# Shaping a minibinder against a Planctomycetia DUF6972 family protein

Target sequence: MIDDDPPPGKPPTVAPAAPKGLSGRTGLSYDNKHLQKHLPDTPEAAKLLKKGDAAHVFTDEVTLRRGEAEIIARGKSTGVVRGTERYGLRFDEPVGYRIDPVTGNKLPLHDGELTLDPTTGKYHLMPRTRPAT

Starting minibinder, 63 residues: MILPLEEFSDLDAYDAYMAFRRFLKKKGIPTTTRVLRKIKRYVETGDPYYDDDEYYEFIKEVL

The predicted pose of the binder on its target:
């Protein structure tokens, strides 16, 4: 039964070219070069702290992979910066923390960001202190 | 000189700025007021950078 004719198509809206979400996109893979510095208790994260820089780490790899799946599924574009696409999502529970390099204090972080190089399909995640904009 | 935290949109931008400034000082690149303002504008529009290689590419683009 085909009583549900689709409504007449609206003409395409001429809108600023914002990247669409990542849902349904193929050819994506995690850029492992940027993985370990965003996981806790790794030499890569410790190197940042030893230099006197903050480290932004997910709680654990399970949390990172869940955030990865959630941002791919429903993350919102926050723009394109220097040819890379960025997608963000704020989570109800903290997904990681910022480590202060002087005090060692941990600040809970509720935002994840995915940065994608669209020419290679490689992406990586980091937790952030601000919501996706 | 160091731009204060209060001038940054968020702590991520400040962290990126401080890491970049530290990289410049480690490499002996002068951290003049003009350079530091360029860094501030750049990190507020982009990701925090933590790898040395990323900082070198950033220097080519900004400075």
């Amino acid at each position: 039964m085909i009583d549900d004719d689709p409504p007449p198509g609206k003409p395409p809206t001429v809108a600023p070219a914002a990247p669409k979400g990542l849902s349904g996109r193929t050819g994506l893979s995690y850029d492992n070069k940027h993985l370990q510095k965003h996981l806790p208790d790794t030499p890569e994260a410790a190197k940042l702290l030893k230099k006197g820089d903050a480290a932004h780490v997910f709680t654990d790899e399970v949390t990172l992979r869940r955030g990865e799946a959630e941002i791919i599924a429903r993350g919102k574009s926050t723009g394109v910066v220097r040819g890379t696409e960025r997608y963000g999502l704020r989570f109800d529970e903290p997904v990681g923390y910022r480590i202060d390099p002087v005090t060692g204090n941990k600040l809970p972080l509720h935002d994840g960001e995915l940065t994608l190089d669209p020419t290679t399909g490689k992406y990586h995640l980091m937790p952030r202190t601000r919501p996706a904009t | 000189m160091i731009l204060p935290l209060e001038e940054f949109s968020d702590l991520d931008a400040y962290d990126a700025y401080m890491a970049f400034r530290r990289f410049l000082k480690k490499k002996g690149i002068p951290t003049t007021t003009r350079v530091l303002r360029k860094i501030k504008r750049y990190v507020e529009t982009g990701d925090p950078y933590y790898d040395d290689d990323e900082y070198y590419e950033f220097i080519k683009e900004v400075l």

The target site spans helices (H34, K51), strands (H56, R86, R98, H124, M126, R128) and loops (K37, D53, R82, T129, R130). Below, target residues are marked as such, and all others belong to the binder.

None of these binders was made or assayed, so every structure and binding effect is a prediction. Each mutant is compared with the working design, the best so far, and its mutations carry forward only where stated.

## The central loop and first helix

Problem: What does I2->K + P48->E do?

Solution: The pair is predicted to be neutral. E48 keeps proline's contact with target M126 and adds a salt bridge to target R128, without evident benefit. Position 2 has no lasting contact either way.

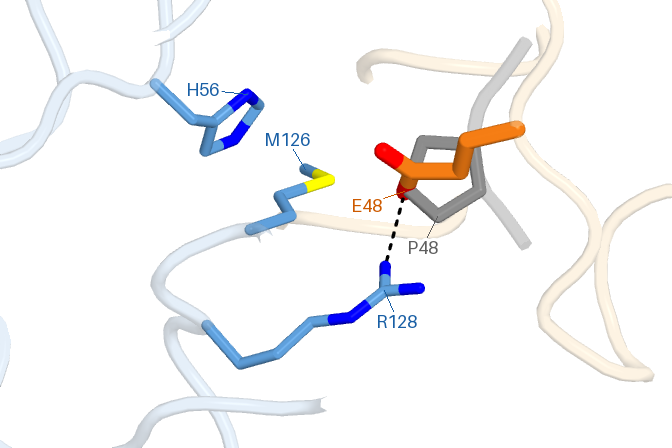
P48->E beside target M126 and R128, with the old side chain gray, the new one orange and target residues blue. The close-ups each come from a single predicted structure, whose polar contacts are dashed; the description keeps to bonds found in a majority of the models.

Problem: How does D12->E + D15->S + D52->E fare?

Solution: By the model, it is far less likely to bind, and it cannot be placed reliably. D12 had paired with target R128 and D15 with target R98, while D52 had no steady partner. Lengthening one bridging acid and removing the other may spoil that fit.

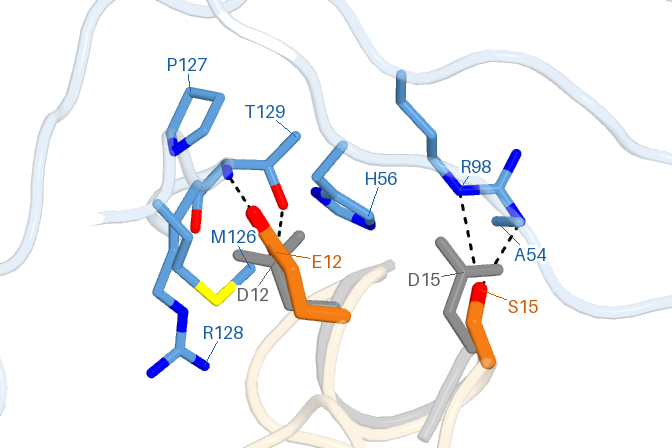
D12->E + D15->S with target H56, R98, R128 and T129.

Problem: What follows from A19->V + D51->S?

Solution: The predicted effect is deleterious. The larger V19 presses against target D53, which alanine only grazed, and S51 stays peripheral. The binder shifts, perhaps to accommodate valine.

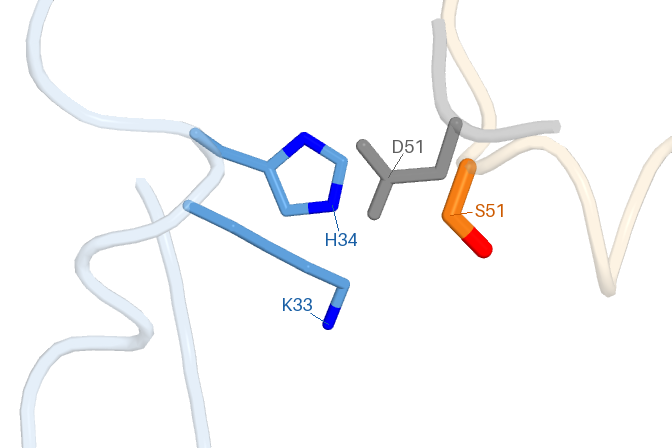
D51->S near target K33 and H34, with the old binder overlaid on the new pose.

Problem: What about I2->K + D47->V + P48->E?

Solution: This mutant is predicted to be beneficial and becomes the working design. D47 hardly reached the target, whereas V47 rests on target M126 and R128 and hydrogen-bonds through its backbone to target R86. E48 bonds to target H124. The other two mutations were neutral together, so valine appears decisive here, probably through nonpolar packing.

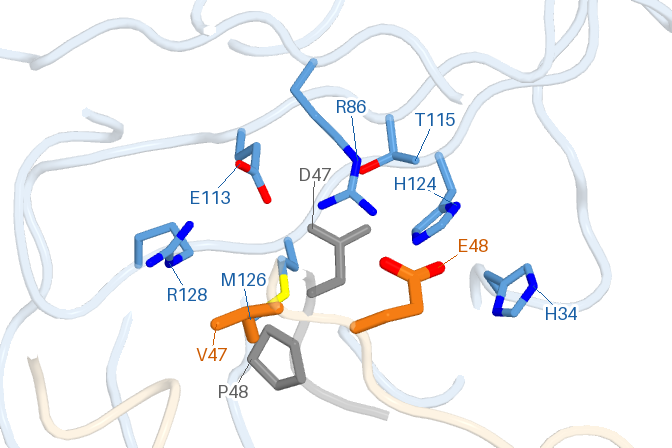
D47->V + P48->E with target R86, H124, M126 and R128.

Problem: How does D15->N + E54->M compare?

Solution: It is predicted to be strongly deleterious, with no dependable pose. Neither uncharged replacement can keep the former salt bridges, from D15 to target R98 and from E54 to target K33, which may explain the drop.

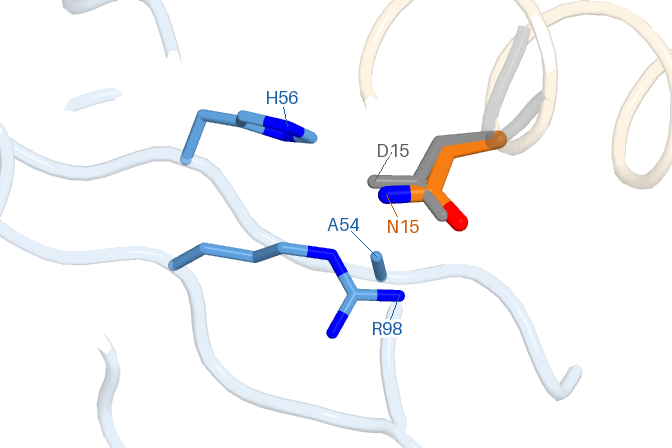
D15->N overlaid on the earlier pose, with target A54, H56 and R98.

Problem: What happens with E48->M + D51->P?

Solution: Binding becomes less likely in the model. The binder shifts, and M48 lies against target H56 and M126. That packing apparently cannot replace E48's hydrogen bond to target H124 and D51's salt bridge to target K37.

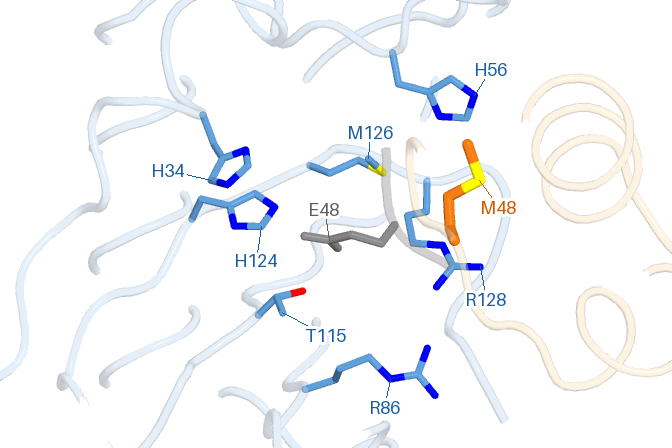
E48->M among target H56, H124 and M126.

## The second helix

Problem: What does F20->L + T45->E change?

Solution: The model finds this mutant more likely to bind, and both mutations carry forward. E45 replaces threonine's hydrogen bond to target R82 with a salt bridge. That charge pairing is a plausible cause, although L20, off the interface like F20, could contribute.

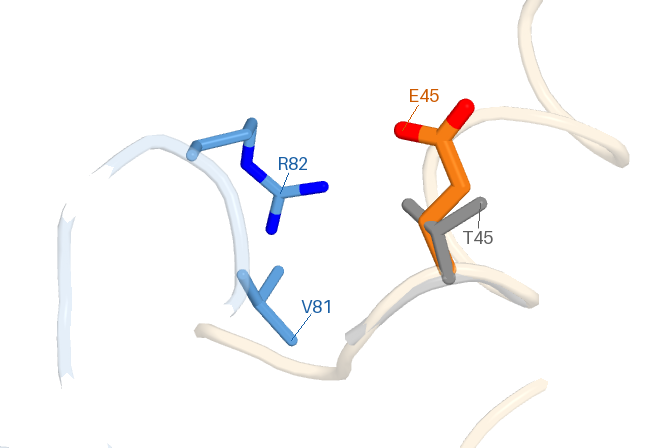
T45->E beside target V81 and R82.

Problem: And R34->T + E45->T?

Solution: This pair is predicted to be deleterious. T45 only brushes target R82, and E48 trades its bond to target H124 for a bridge to target R86. Position 34 makes no steady contact, so the result supports a role for the acid at 45.

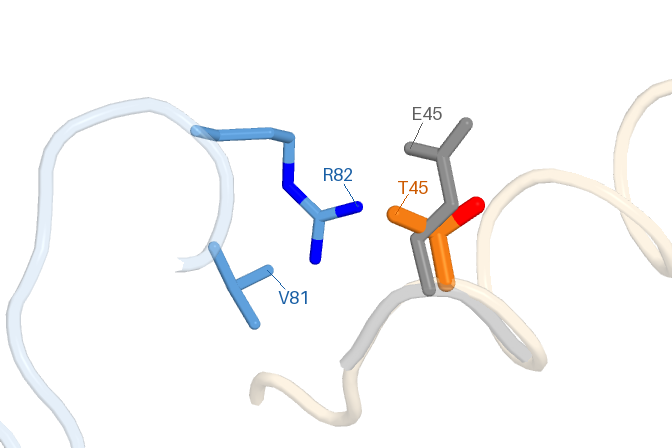
E45->T beside target V81 and R82.

## The helical faces and neighboring loops

Problem: How does L11->M + R22->A fare?

Solution: The prediction is strongly deleterious. L11 had packed against target R98 and T129, while R22 held target D53 and the backbone of target K51 and G52. Alanine cannot make those links, which may be why the binder docks differently, with M11's backbone bonding to target R82.

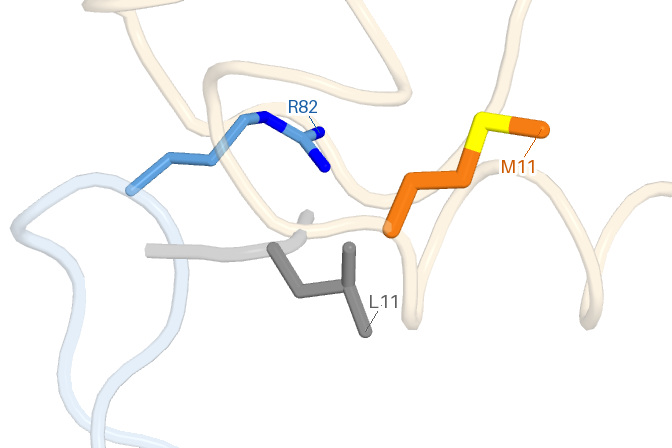
L11->M near target R82, with the old binder overlaid on the new pose.

Problem: What comes of L11->E + D51->W?

Solution: The mutant is less likely to bind, by the model. E11 gains a salt bridge to target R98 but loses leucine's contact with target T129. W51 leans on target K33, which aspartate only skimmed. These contacts do not readily explain the decline.

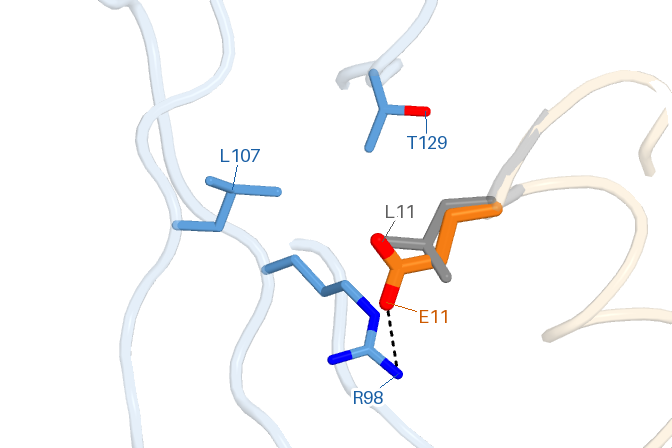
L11->E with target R98, L107 and T129.

Problem: What is the effect of Y42->H + D52->E?

Solution: It is predicted to be neutral. H42 loses tyrosine's side-chain hydrogen bond to target R82 but keeps the packing and backbone bond, so another ring may suffice. E52 gives up aspartate's bridge to target K51 at no apparent net cost.

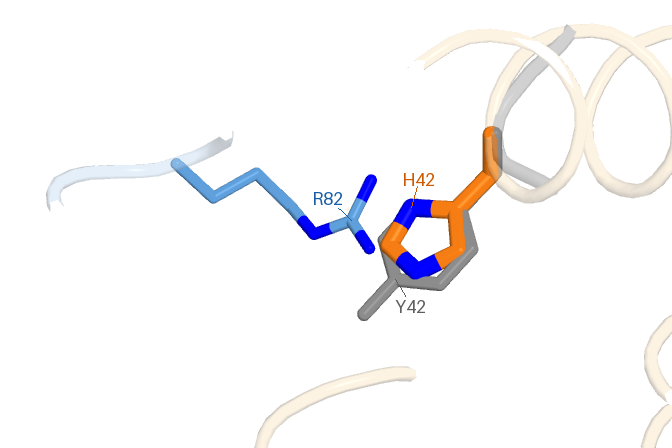
Y42->H beside target R82.

Problem: What about D12->H + D15->W + Y42->E?

Solution: Modelled binding is much less likely, and no trustworthy pose emerges. Rings replace the acids that paired with target R128 and R98, and the ring against target R82 disappears. Both lost charge and altered shape could matter.

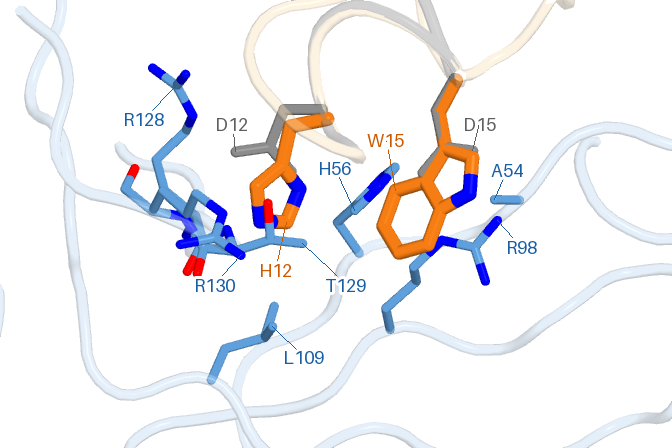
D12->H + D15->W overlaid on the earlier pose, with target H56, R98 and R128.

Problem: How does D15->Y + Y49->S compare?

Solution: A large deleterious effect is predicted. Y15 touches target R98 without the salt bridge and loses aspartate's hydrogen bond to target H56. S49 keeps the backbone bond to target K37 but lacks the ring that covered target H56 and M126. Either loss could be responsible.

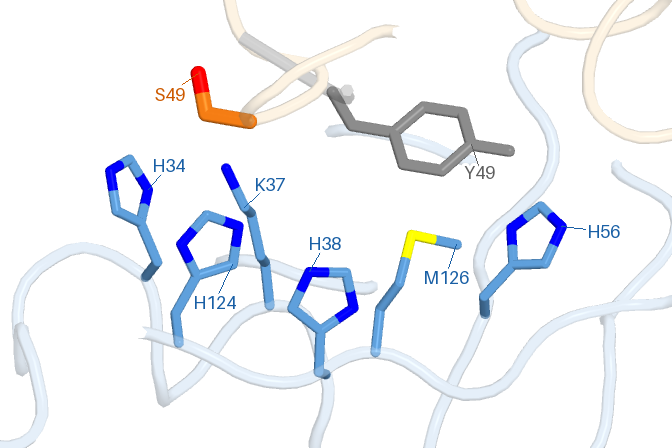
Y49->S with target H34, K37, H56 and M126.

## The loop before the first helix and the wider interface

Problem: What does D10->E + Y55->A do?

Solution: The pair is predicted to be beneficial and joins the working design. Like aspartate, E10 bridges to target R128 and rests on target R130, while position 55 stays off the interface. Y49 gains contacts with target H38 and P127 but loses its hydrogen bond to target H56. The source of the benefit is unclear.

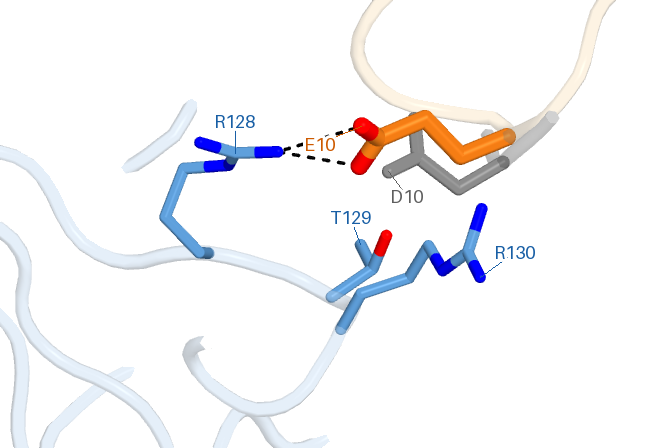
D10->E with target R128, T129 and R130.

Problem: What follows from E10->Y + Y42->L?

Solution: The model makes binding far less likely. Y10 still meets target R130 but cannot form the bridge to target R128, and L42 scarcely reaches target R82. The binder shifts and the central loop's backbone bonds rearrange, possibly because both holds loosen.

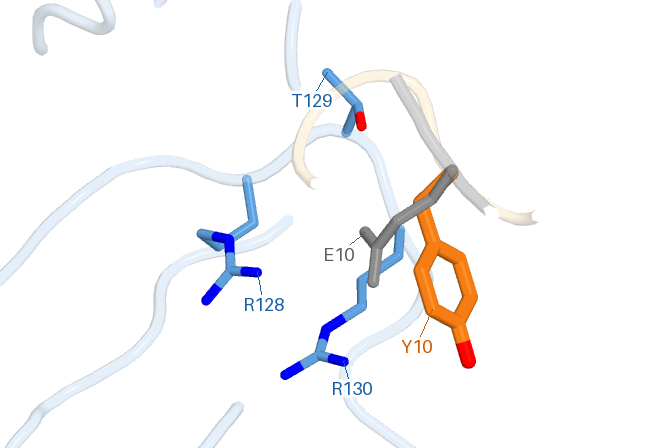
E10->Y with target R128, T129 and R130.

Problem: How does L11->I + D12->V fare?

Solution: It is predicted to be strongly deleterious. I11 keeps contact with target R98 and adds target L107. V12 loses the bridge to target R128 and the hydrogen bonds to target T129, which seems the likelier cause. Y49 also sheds contacts.

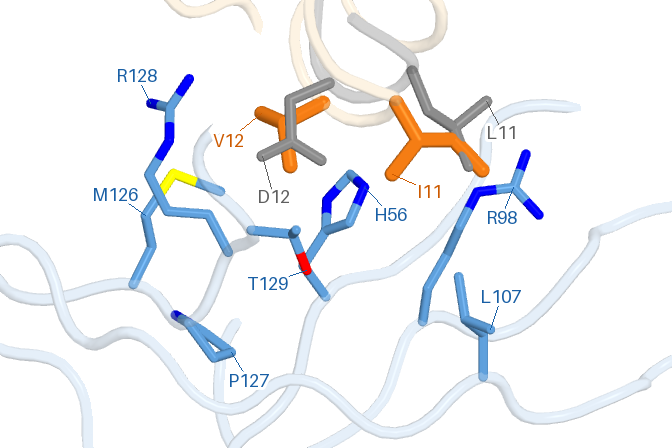
L11->I + D12->V with target R98, L107, R128 and T129.

Problem: What happens with E10->Q + E45->Y?

Solution: This mutant is much less likely to bind, by the model, and its placement is uncertain. It removes the charges that paired with target R128 and R82, plausibly weakening attraction to this basic surface.

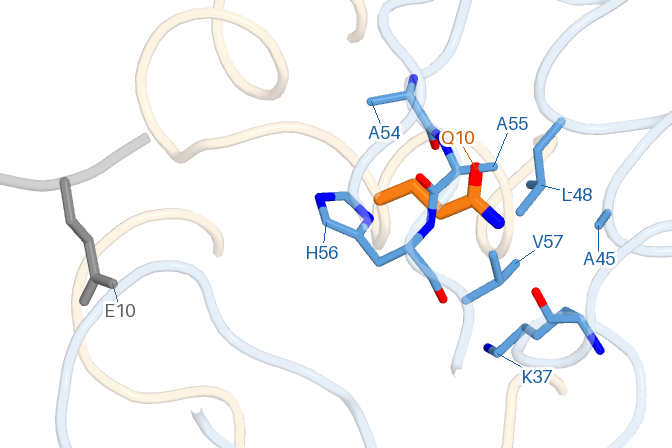
E10->Q overlaid on the earlier pose, with target K37, A54 and H56 among the residues drawn.

Problem: And S9->K + E54->Q?

Solution: The predicted effect is severely deleterious, leaving no reliable pose. S9 had no steady partner, whereas E54 bonded to target H34 and bridged to target K37. Adding a positive charge while removing a negative one probably suits this site poorly.

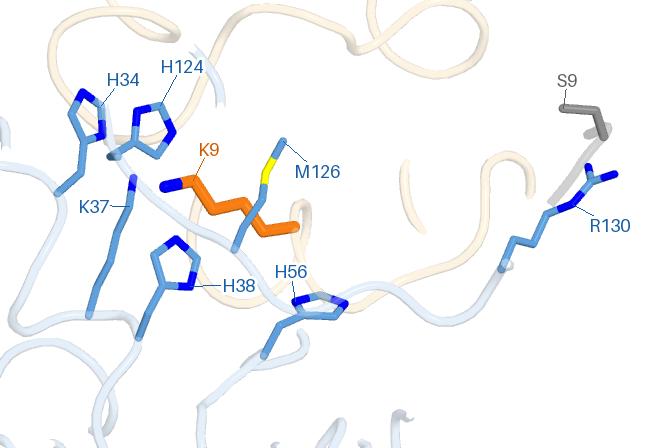
S9->K overlaid on the earlier pose, with target H34, K37 and R130 among the residues drawn.

Problem: What does L11->Y + D15->L + R22->K change?

Solution: Binding is predicted to be far less likely. Y11 only grazes target R98, L15 exchanges target H56 and R98 for target P101, and K22 loses arginine's hold around target D53 despite keeping its charge. The binder shifts and D12 switches from target R128 to target R98, suggesting that the original residues help align the helix.

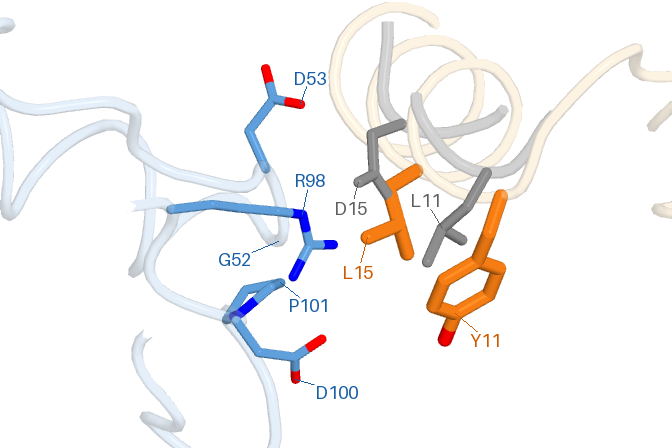
L11->Y + D15->L near target R98 and P101, with the old binder overlaid on the new pose.

## The whole interface

The best design carries I2->K + D10->E + F20->L + T45->E + D47->V + P48->E + Y55->A. By the model, it is far more likely to bind than the starting design, and its interface is predicted with confidence.

Final sequence: MKLPLEEFSELDAYDAYMALRRFLKKKGIPTTTRVLRKIKRYVEEGVEYYDDDEAYEFIKEVL

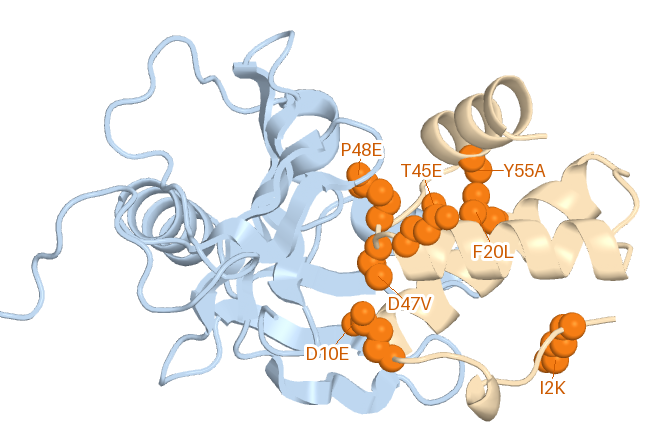
The final complex, with the target pale blue, the binder pale orange and side chains that differ from the start as orange spheres.

The predictions favor well-placed acids facing the target's basic residues: E10 and D12 at target R128, D15 at target R98, E45 at target R82, E48 at target R86, and D51 and E54 at target K37. Binder R22 supplies the opposite pairing with target D53. For packing, they favor leucine at 11, valine at 47, tyrosine at 49, and tyrosine or histidine at 42.

They argue against replacing D12, D15 or R22, since every mutant that did so was predicted to be strongly deleterious, and against removing the charge at 10, 45 or 54. These mutations came in combinations, so individual roles remain inferences. A new salt bridge did not always help, and the predictions favor additions that leave the existing polar network and packing in place.